# Antibody Fv variants against a rosid pentatricopeptide repeat-containing protein

A lone lysine stood among acidic and nonpolar side chains at a largely helical site on the target, a pentatricopeptide repeat-containing protein from rosids. All structures and effects on binding were predicted from modelled interfaces, and none was measured.

Target sequence: MGNRVDEAGSLWNMVLHTHSRSISKRLFSRMISLFYHHSMPDKIIEVFADMEELCVRPDENTVKKVTRAFQELGEEEKQKLVLRRYMSKWKYIHFNGE

Starting Fv: VH: QVQLQESGPGLVKPSETLSLTCTVSGFSVSGSILHWVRQAPGKGLEWLGVIRPGGTTRYNTPFTSRLTISVDTSKNQFSLKLSSVTAADTAVYYCARTVSLGLEHWGQGTLVTVSS VL: EIVLTQSPDFQSVTPKEKVTITCRASQSVLGFLHWYQQKPDQSPKLLIKHASELVSGIPSRFSGSGSGTDFTLTINSLEAEDAATYYCQQDMLSPFTFGQGTKLEIK

Computed backbone of the complex, before any changes:
């Protein structure tokens, strides 16, 4: 189970180092969805930080997965800050405030 | 008034377990985000780990096999145990708390020396 | 692991001057970077949280800026009491990490 996900994580690091200028928004979304599906919140946040560094704007579903990753890690304040930064245009607040 | 205070032995023999307690007042350890940080003499700050509400812990990579952080809600304390210590573990140890972001409250620190 | 590199390591400064300390992260930490002051034989004290938010009770001569990988702590009109070691710290990804520190001394 974790073997293919670990291989995907290693491949991701390789792609970043080799092809960083050509990484598409679609690839970022697919990697975040993979780690989301396998309950790997730290990896989701790591890929999201790479997305930010390369100036790729996340879509609403990506932001939701990232905020759920922070929630799973018990990072309520960081969750709120990420939501505030990216969700103002989408006007969708799904969280029980706190 | 929020306070954190470290306590424990100042001298530990190599290969033994370093054990420290942080006693807090002004807030409850249950529902709190609590950290241990250390500083070797003359060196910078090193984050050791965190325990969050619900008991989830995360440890800095070199310590994952030797470090345990735990909470005692009945005594309003949390603790650090670091097994198999060497001289490299000599440091001032701080407990600290996150309320919203960062390490907002700190204990006074306690020096622990690892020596034969 | 995210490495934070501060610059300079050491600076000797005349009172009333403006001081700038930088912190560069090896990857984006978004805005989850915090600044601490530590005087000799004292615990660290949080000055700035989340890149730019001044902590209550900290003098307004301290300010922070930056996002992503490049962050700055500024002390406008340095006071003698500001002689200390300053650390940046990120808490975006475990393990949380500190910069190596910047020691400020007063001429």
């Amino acid at each position: 189970m974790g073997n293919r996900v670990d291989e995907a994580g290693s491949l991701w690091n390789m792609v970043l180092h080799t092809h960083s200028r050509s990484i598409s928004k679609r690839l970022f979304s697919r990697m975040i969805s993979l780690f989301y599906h396998h309950s790997m919140p730290d990896k989701i946040i790591e890929v999201f930080a790479d997305m930010e560094e390369l100036c790729v704007r996340p879509d609403e579903n990506t932001v939701k997965k990232v905020t759920r990753a922070f929630q799973e890690l018990g990072e309520e304040e960081k969750q709120k800050l990420v939501l505030r930064r990216y969700m103002s245009k989408w006007k969708y607040i799904h969280f029980n405030g706190e | 008034q929020v306070q954190l205070q470290e306590s424990g032995p100042g001298l530990v023999k190599p290969s033994e377990t370093l054990s420290l307690t942080c006693t807090v007042s002004g807030f409850s350890v249950s529902g709190s985000i609590l950290h241990w940080v250390r500083q070797a003499p003359g060196k910078g700050l090193e984050w050791l780990g965190v325990i969050r509400p619900g008991g989830t812990t995360r440890y800095n990579t070199p310590f994952t096999s030797r470090l345990t952080i735990s909470v005692d809600t009945s005594k309003n304390q949390f603790s650090l145990k670091l097994s198999s210590v060497t001289a490299a573990d000599t440091a001032v140890y701080y407990c600290a708390r996150t309320v919203s972001l960062g390490l907002e409250h700190w204990g006074q620190g306690t020096l622990v020396t690892v020596s034969s | 692991e995210i490495v934070l590199t501060q610059s300079p390591d050491f600076q000797s400064v005349t009172p009333k001057e403006k001081v700038t300390i930088t912190c560069r992260a090896s990857q984006s930490v978004l805005g989850f970077l915090h600044w601490y002051q530590q005087k000799p034989d004292q615990s660290p004290k949080l000055l700035i949280k989340h890149a730019s938010e001044l902590v209550s009770g900290i003098p307004s001569r301290f300010s922070g800026s930056g996002s992503g990988t490049d962050f700055t702590l500024t002390i406008n009109s340095l006071e003698a009491e500001d002689a200390a070691t300053y650390y940046c710290q990120q808490d975006m990804l475990s393990p949380f990490t500190f910069g190596q520190g910047t020691k400020l001394e007063i001429k």

HC and LC mark the binder's heavy and light chains, each numbered sequentially, and unprefixed residues belong to the target. Initially, LC Asp91 formed a salt bridge with that lysine, Lys78, while HC Arg52 paired with Glu75 and HC Arg58 with Asp42. LC Leu30, LC Phe32, LC Met92, LC Leu93 and HC Leu101 supplied nonpolar packing.

(1) The combination of LC S28I, F32T, M92Q and L93D ranked far worse than the start, which remained the running best. Previously, LC Ser28 had touched Ala49 and Glu53, LC Phe32 had covered Lys78 and Val82, and LC Met92 and LC Leu93 had shared Ile45. The variant could not be placed reliably. Making three nonpolar contact residues polar plausibly spoiled the packing, but no single edit could be blamed.

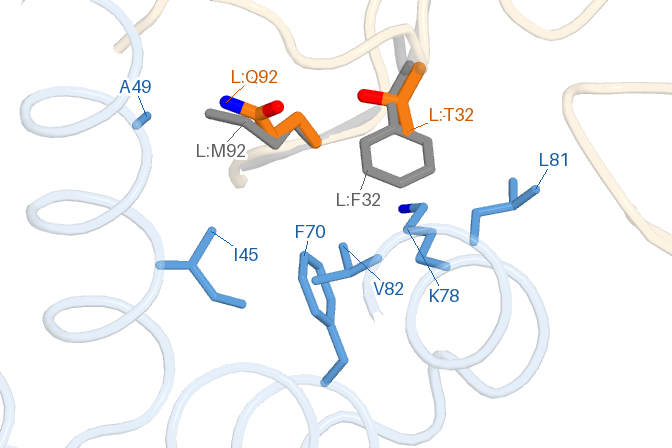
LC M92Q and F32T overlaid on the earlier pose near Ile45, Ala49, Lys78 and Val82, with old side chains gray, new ones orange and target residues blue. Here and below, any dashes link polar atoms that lie close in one sampled model; a bond that most other predictions lack is treated as absent in the text.

(2) HC R58S ranked better and became the running best. The serine in CDR-H2 gave up the salt bridge to Asp42 and made no lasting contact, while LC Gln27 gained a hydrogen bond to Glu46. The bridge thus appeared dispensable, perhaps offset by a small adjustment elsewhere in the interface.

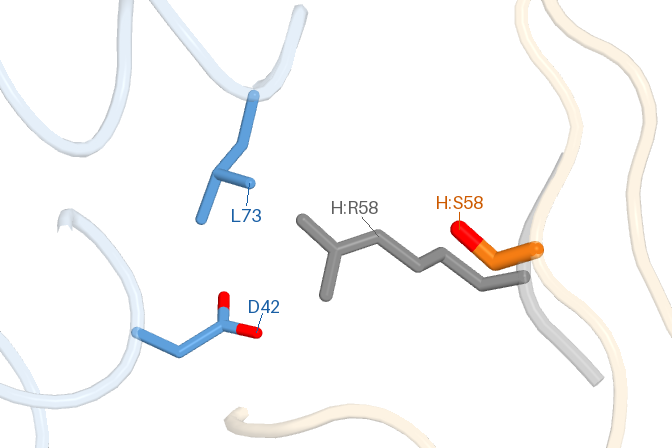
HC R58S beside Asp42 and Leu73.

(3) LC Q27G left the ranking essentially unchanged and was not kept. The glutamine's hydrogen bond and packing with Glu46 gave way to a glancing contact with Glu53. Other contacts were rearranged, with LC Leu30 exchanging Ala49 for Arg85, so gains and losses may have balanced.

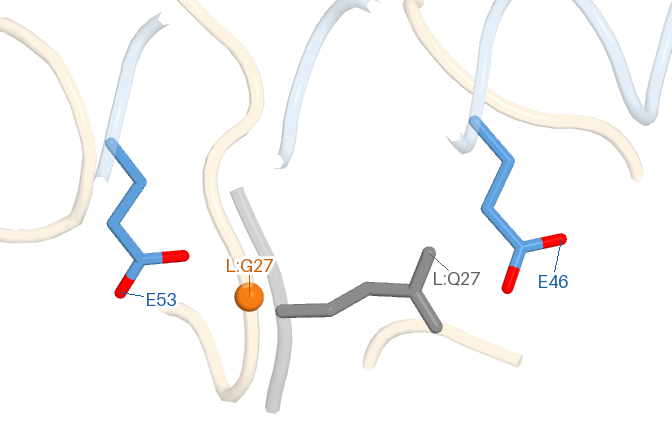
LC Q27G with Glu46 and Glu53.

(4) With LC F32E, the variant ranked level with the running best, which was retained. The phenylalanine had rested against Lys78, whereas the glutamate formed a salt bridge with Arg68 in a different binding pose. The tie therefore did not show that the original site accepted an acid here.

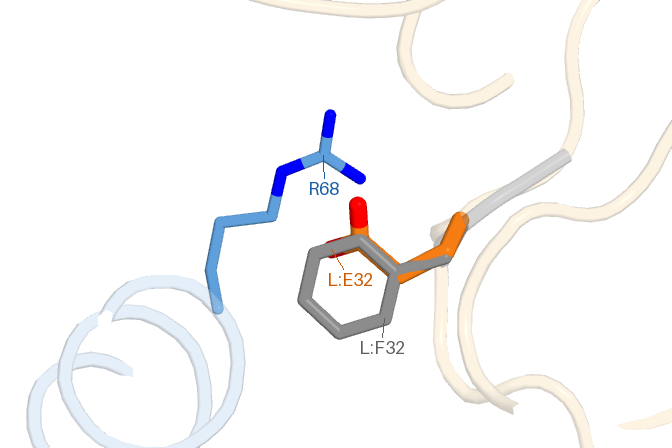
LC F32E and Arg68, with the old binder superimposed on the new pose.

(5) Together, HC G54S, S58R and S100R and LC L33V ranked better, and all four were carried forward. HC Arg58 restored the bridge to Asp42. In CDR-H3, HC Arg100 kept the serine's packing against Glu77 and added a salt bridge to it. The other two positions had no stable target contact before or after. Added positive charge plausibly suited this acidic surface, although the variant isolated no edit's contribution.

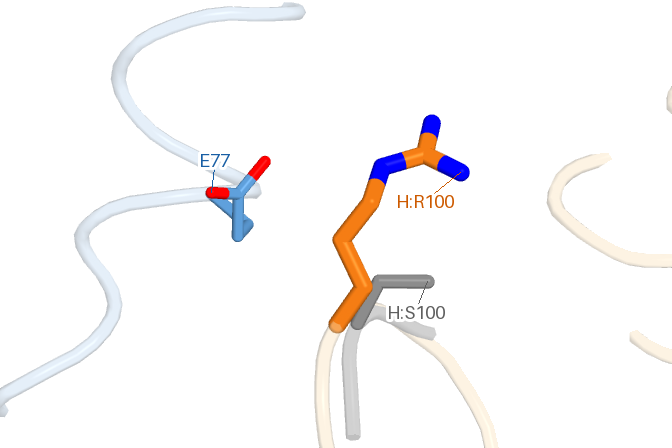
HC S100R next to Glu77.

(6) HC I33V made no appreciable difference to the ranking and was set aside. Neither side chain at this CDR-H1 position engaged the target consistently, which probably explained why losing a methyl group mattered little.

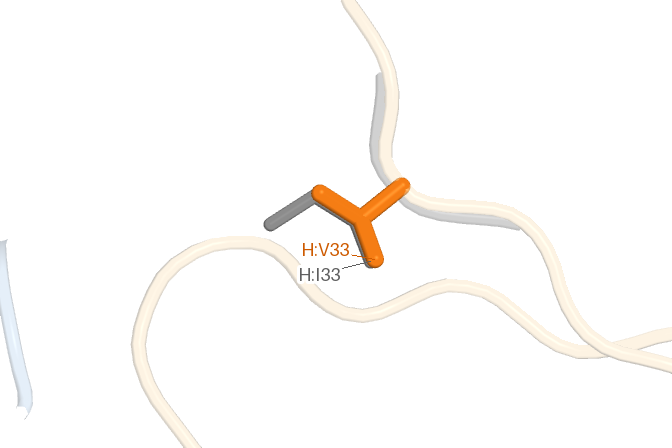
HC I33V, with no target residue near enough to draw.

(7) The HC R52Y variant ranked about the same, so the running best kept its arginine. That residue had formed a hydrogen bond to the Leu73 backbone and a salt bridge with Glu75. Tyrosine instead lay against the loop residues Gly74 and Glu75 and hydrogen-bonded to the latter, apparently an even exchange in this background.

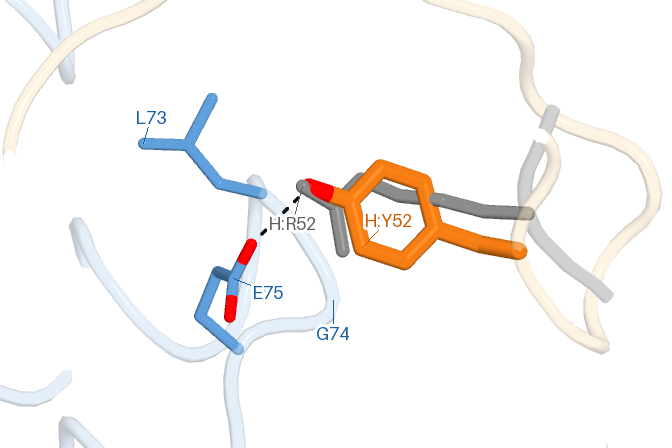
HC R52Y with Leu73, Gly74 and Glu75.

(8) LC S94V ranked better and was adopted into the running best. Neither residue held a steady contact with the target, and the only change noted elsewhere was that LC Asp91 lost its packing against Lys78. The contacts did not explain the gain. The β-branched valine may have influenced the shape of CDR-L3.

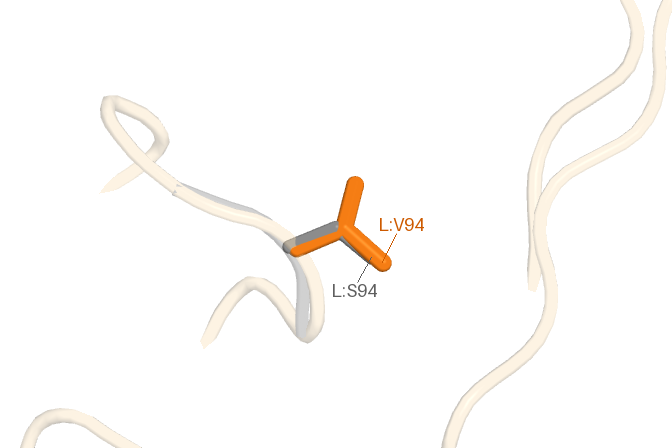
LC S94V, with no target residue within drawing range.

(9) On its own, LC L93E ranked far worse and was discarded. The leucine had nestled against Asp42, Ile45 and Glu46, and no dependable pose emerged for the glutamate. The edit probably both removed nonpolar cover from Ile45 and brought a negative charge close to two others.

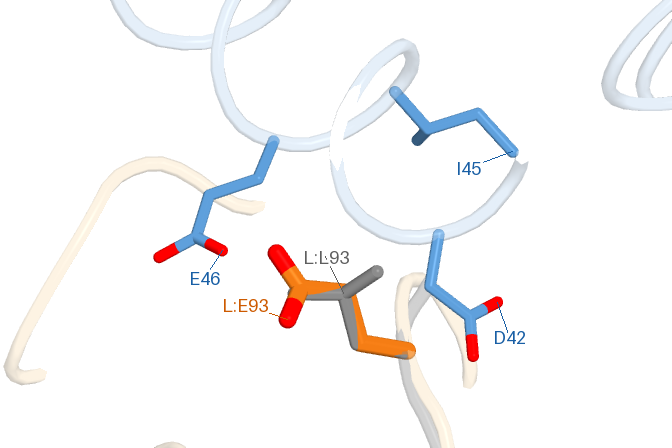
LC L93E overlaid on the earlier pose, with Asp42, Ile45 and Glu46.

(10) Reversing a charge with HC R100E left the ranking about even, and the running best stood. Packing and a salt bridge with Glu77 dwindled to a marginal contact, while LC Asp91 regained packing against Lys78. The Glu77 bridge seemed to contribute little, which cautioned against crediting it for variant 5.

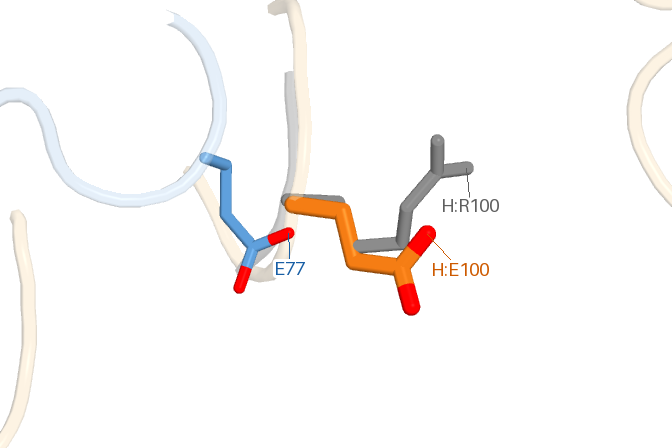
HC R100E beside Glu77.

(11) A variant carrying HC R52K, R58L and R100K with LC L93H ranked far worse and was dropped. HC Lys52 preserved the bonds to Leu73 and Glu75, but HC Leu58 lost the Asp42 bridge and HC Lys100 merely packed against Glu77. LC His93 touched only Glu46, leaving Asp42 and Ile45. The LC Gln27 hydrogen bond and the contact between LC Met92 and Ala49 also disappeared. Losing LC Leu93 was a plausible cause, given variant 9, but its effect could not be separated from the rest.

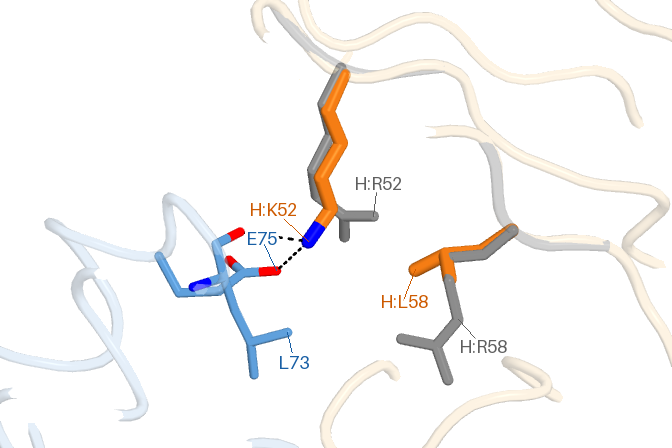
HC R52K and R58L with Leu73 and Glu75, the old binder superimposed on the new pose.

(12) HC R100D ranked on a par with the running best and was not retained. Aspartate still lay against Glu77, without the salt bridge. That a second acid was tolerated reinforced the inference that charge mattered little at this position.

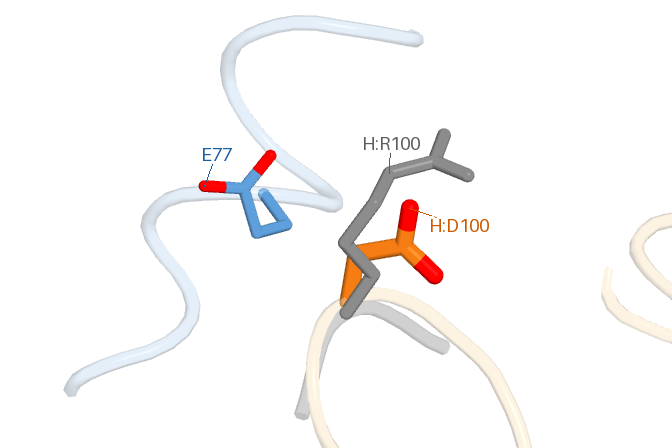
HC R100D next to Glu77.

(13) After LC M92H, the design ranked far worse, so the methionine stayed. Its packing against Ile45 and Ala49 was replaced by a histidine hydrogen bond to Glu52, and the pose shifted. HC Arg52 gained a bridge to Asp42 but lost its bond to the Leu73 backbone, while LC Gln27 lost its bond to Glu46 and LC Ser28 its packing against Ala49. The new polar contacts apparently could not replace a flexible nonpolar side chain on this helix face.

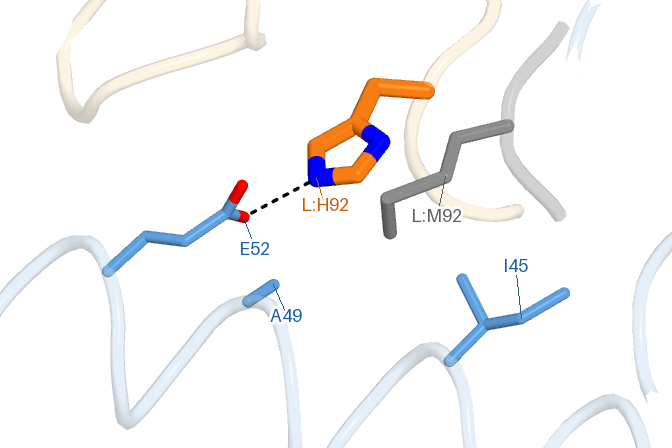
LC M92H with Ile45, Ala49 and Glu52.

(14) HC R52Y, now in the presence of LC Val94, ranked far worse and was rejected. The arginine's contacts with Leu73, Gly74 and Glu75 were lost, and in a different pose the tyrosine hydrogen-bonded to Gln71 and leaned on Gln71 and Glu72. The same edit had been neutral in variant 7, suggesting that tyrosine sufficed only while it held the Glu75 loop. The contacts did not reveal why the two backgrounds gave different poses.

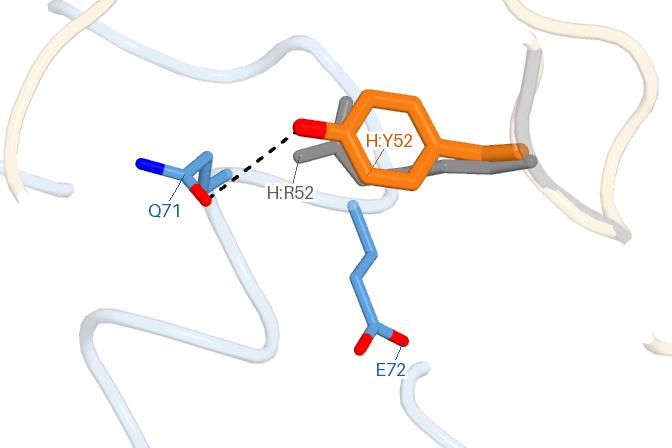
HC R52Y with Gln71 and Glu72, the old binder superimposed on the new pose.

(15) HC R52I and L101Q combined with LC S28H and L30Y ranked far worse, leaving the running best in place. HC Arg52 had held the Glu75 loop, and HC Leu101 had touched Leu81. LC Ser28 had hydrogen-bonded to the Ala49 backbone, with LC Leu30 against Phe48, Ala49 and Glu52. Modelling gave no trustworthy pose for the variant. Lost HC contacts and crowding by larger CDR-L1 side chains were both possible causes.

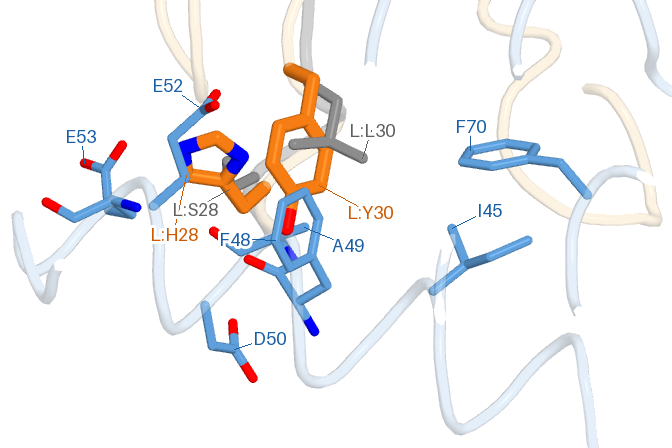
LC L30Y and S28H overlaid on the earlier pose near Phe48, Ala49, Glu52 and Glu53.

The best design overall was variant 8, which differed from the start by HC G54S and S100R and LC L33V and S94V. It ranked far better than the start, and its interface was predicted with confidence.

Final Fv: VH: QVQLQESGPGLVKPSETLSLTCTVSGFSVSGSILHWVRQAPGKGLEWLGVIRPSGTTRYNTPFTSRLTISVDTSKNQFSLKLSSVTAADTAVYYCARTVRLGLEHWGQGTLVTVSS VL: EIVLTQSPDFQSVTPKEKVTITCRASQSVLGFVHWYQQKPDQSPKLLIKHASELVSGIPSRFSGSGSGTDFTLTINSLEAEDAATYYCQQDMLVPFTFGQGTKLEIK

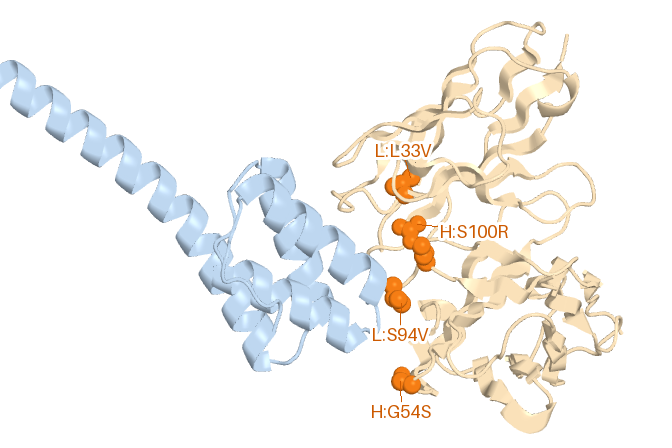
The whole final complex, with the target pale blue, the binder pale orange and side chains that differ from the start as orange spheres.

The predictions most clearly favored nonpolar side chains over Ile45 and Ala49, supplied by LC Met92 and LC Leu93, with valine preferred to serine at neighboring LC position 94. Arginine at HC position 52 was the most dependable partner for the Leu73 backbone and Glu75. The favored pose also placed LC Asp91 and LC Phe32 against Lys78, the small LC Ser28 and aliphatic LC Leu30 against Ala49, and HC Leu101 against Leu81, although none of these was shown to be individually necessary. Salt bridges from HC positions 58 and 100 appeared optional when removed singly, despite the acidic surface. For predicted binding, the changes to avoid were polar or charged replacements at LC positions 92 and 93, loss of the hold on the Glu75 loop, and removal of several established contacts at once.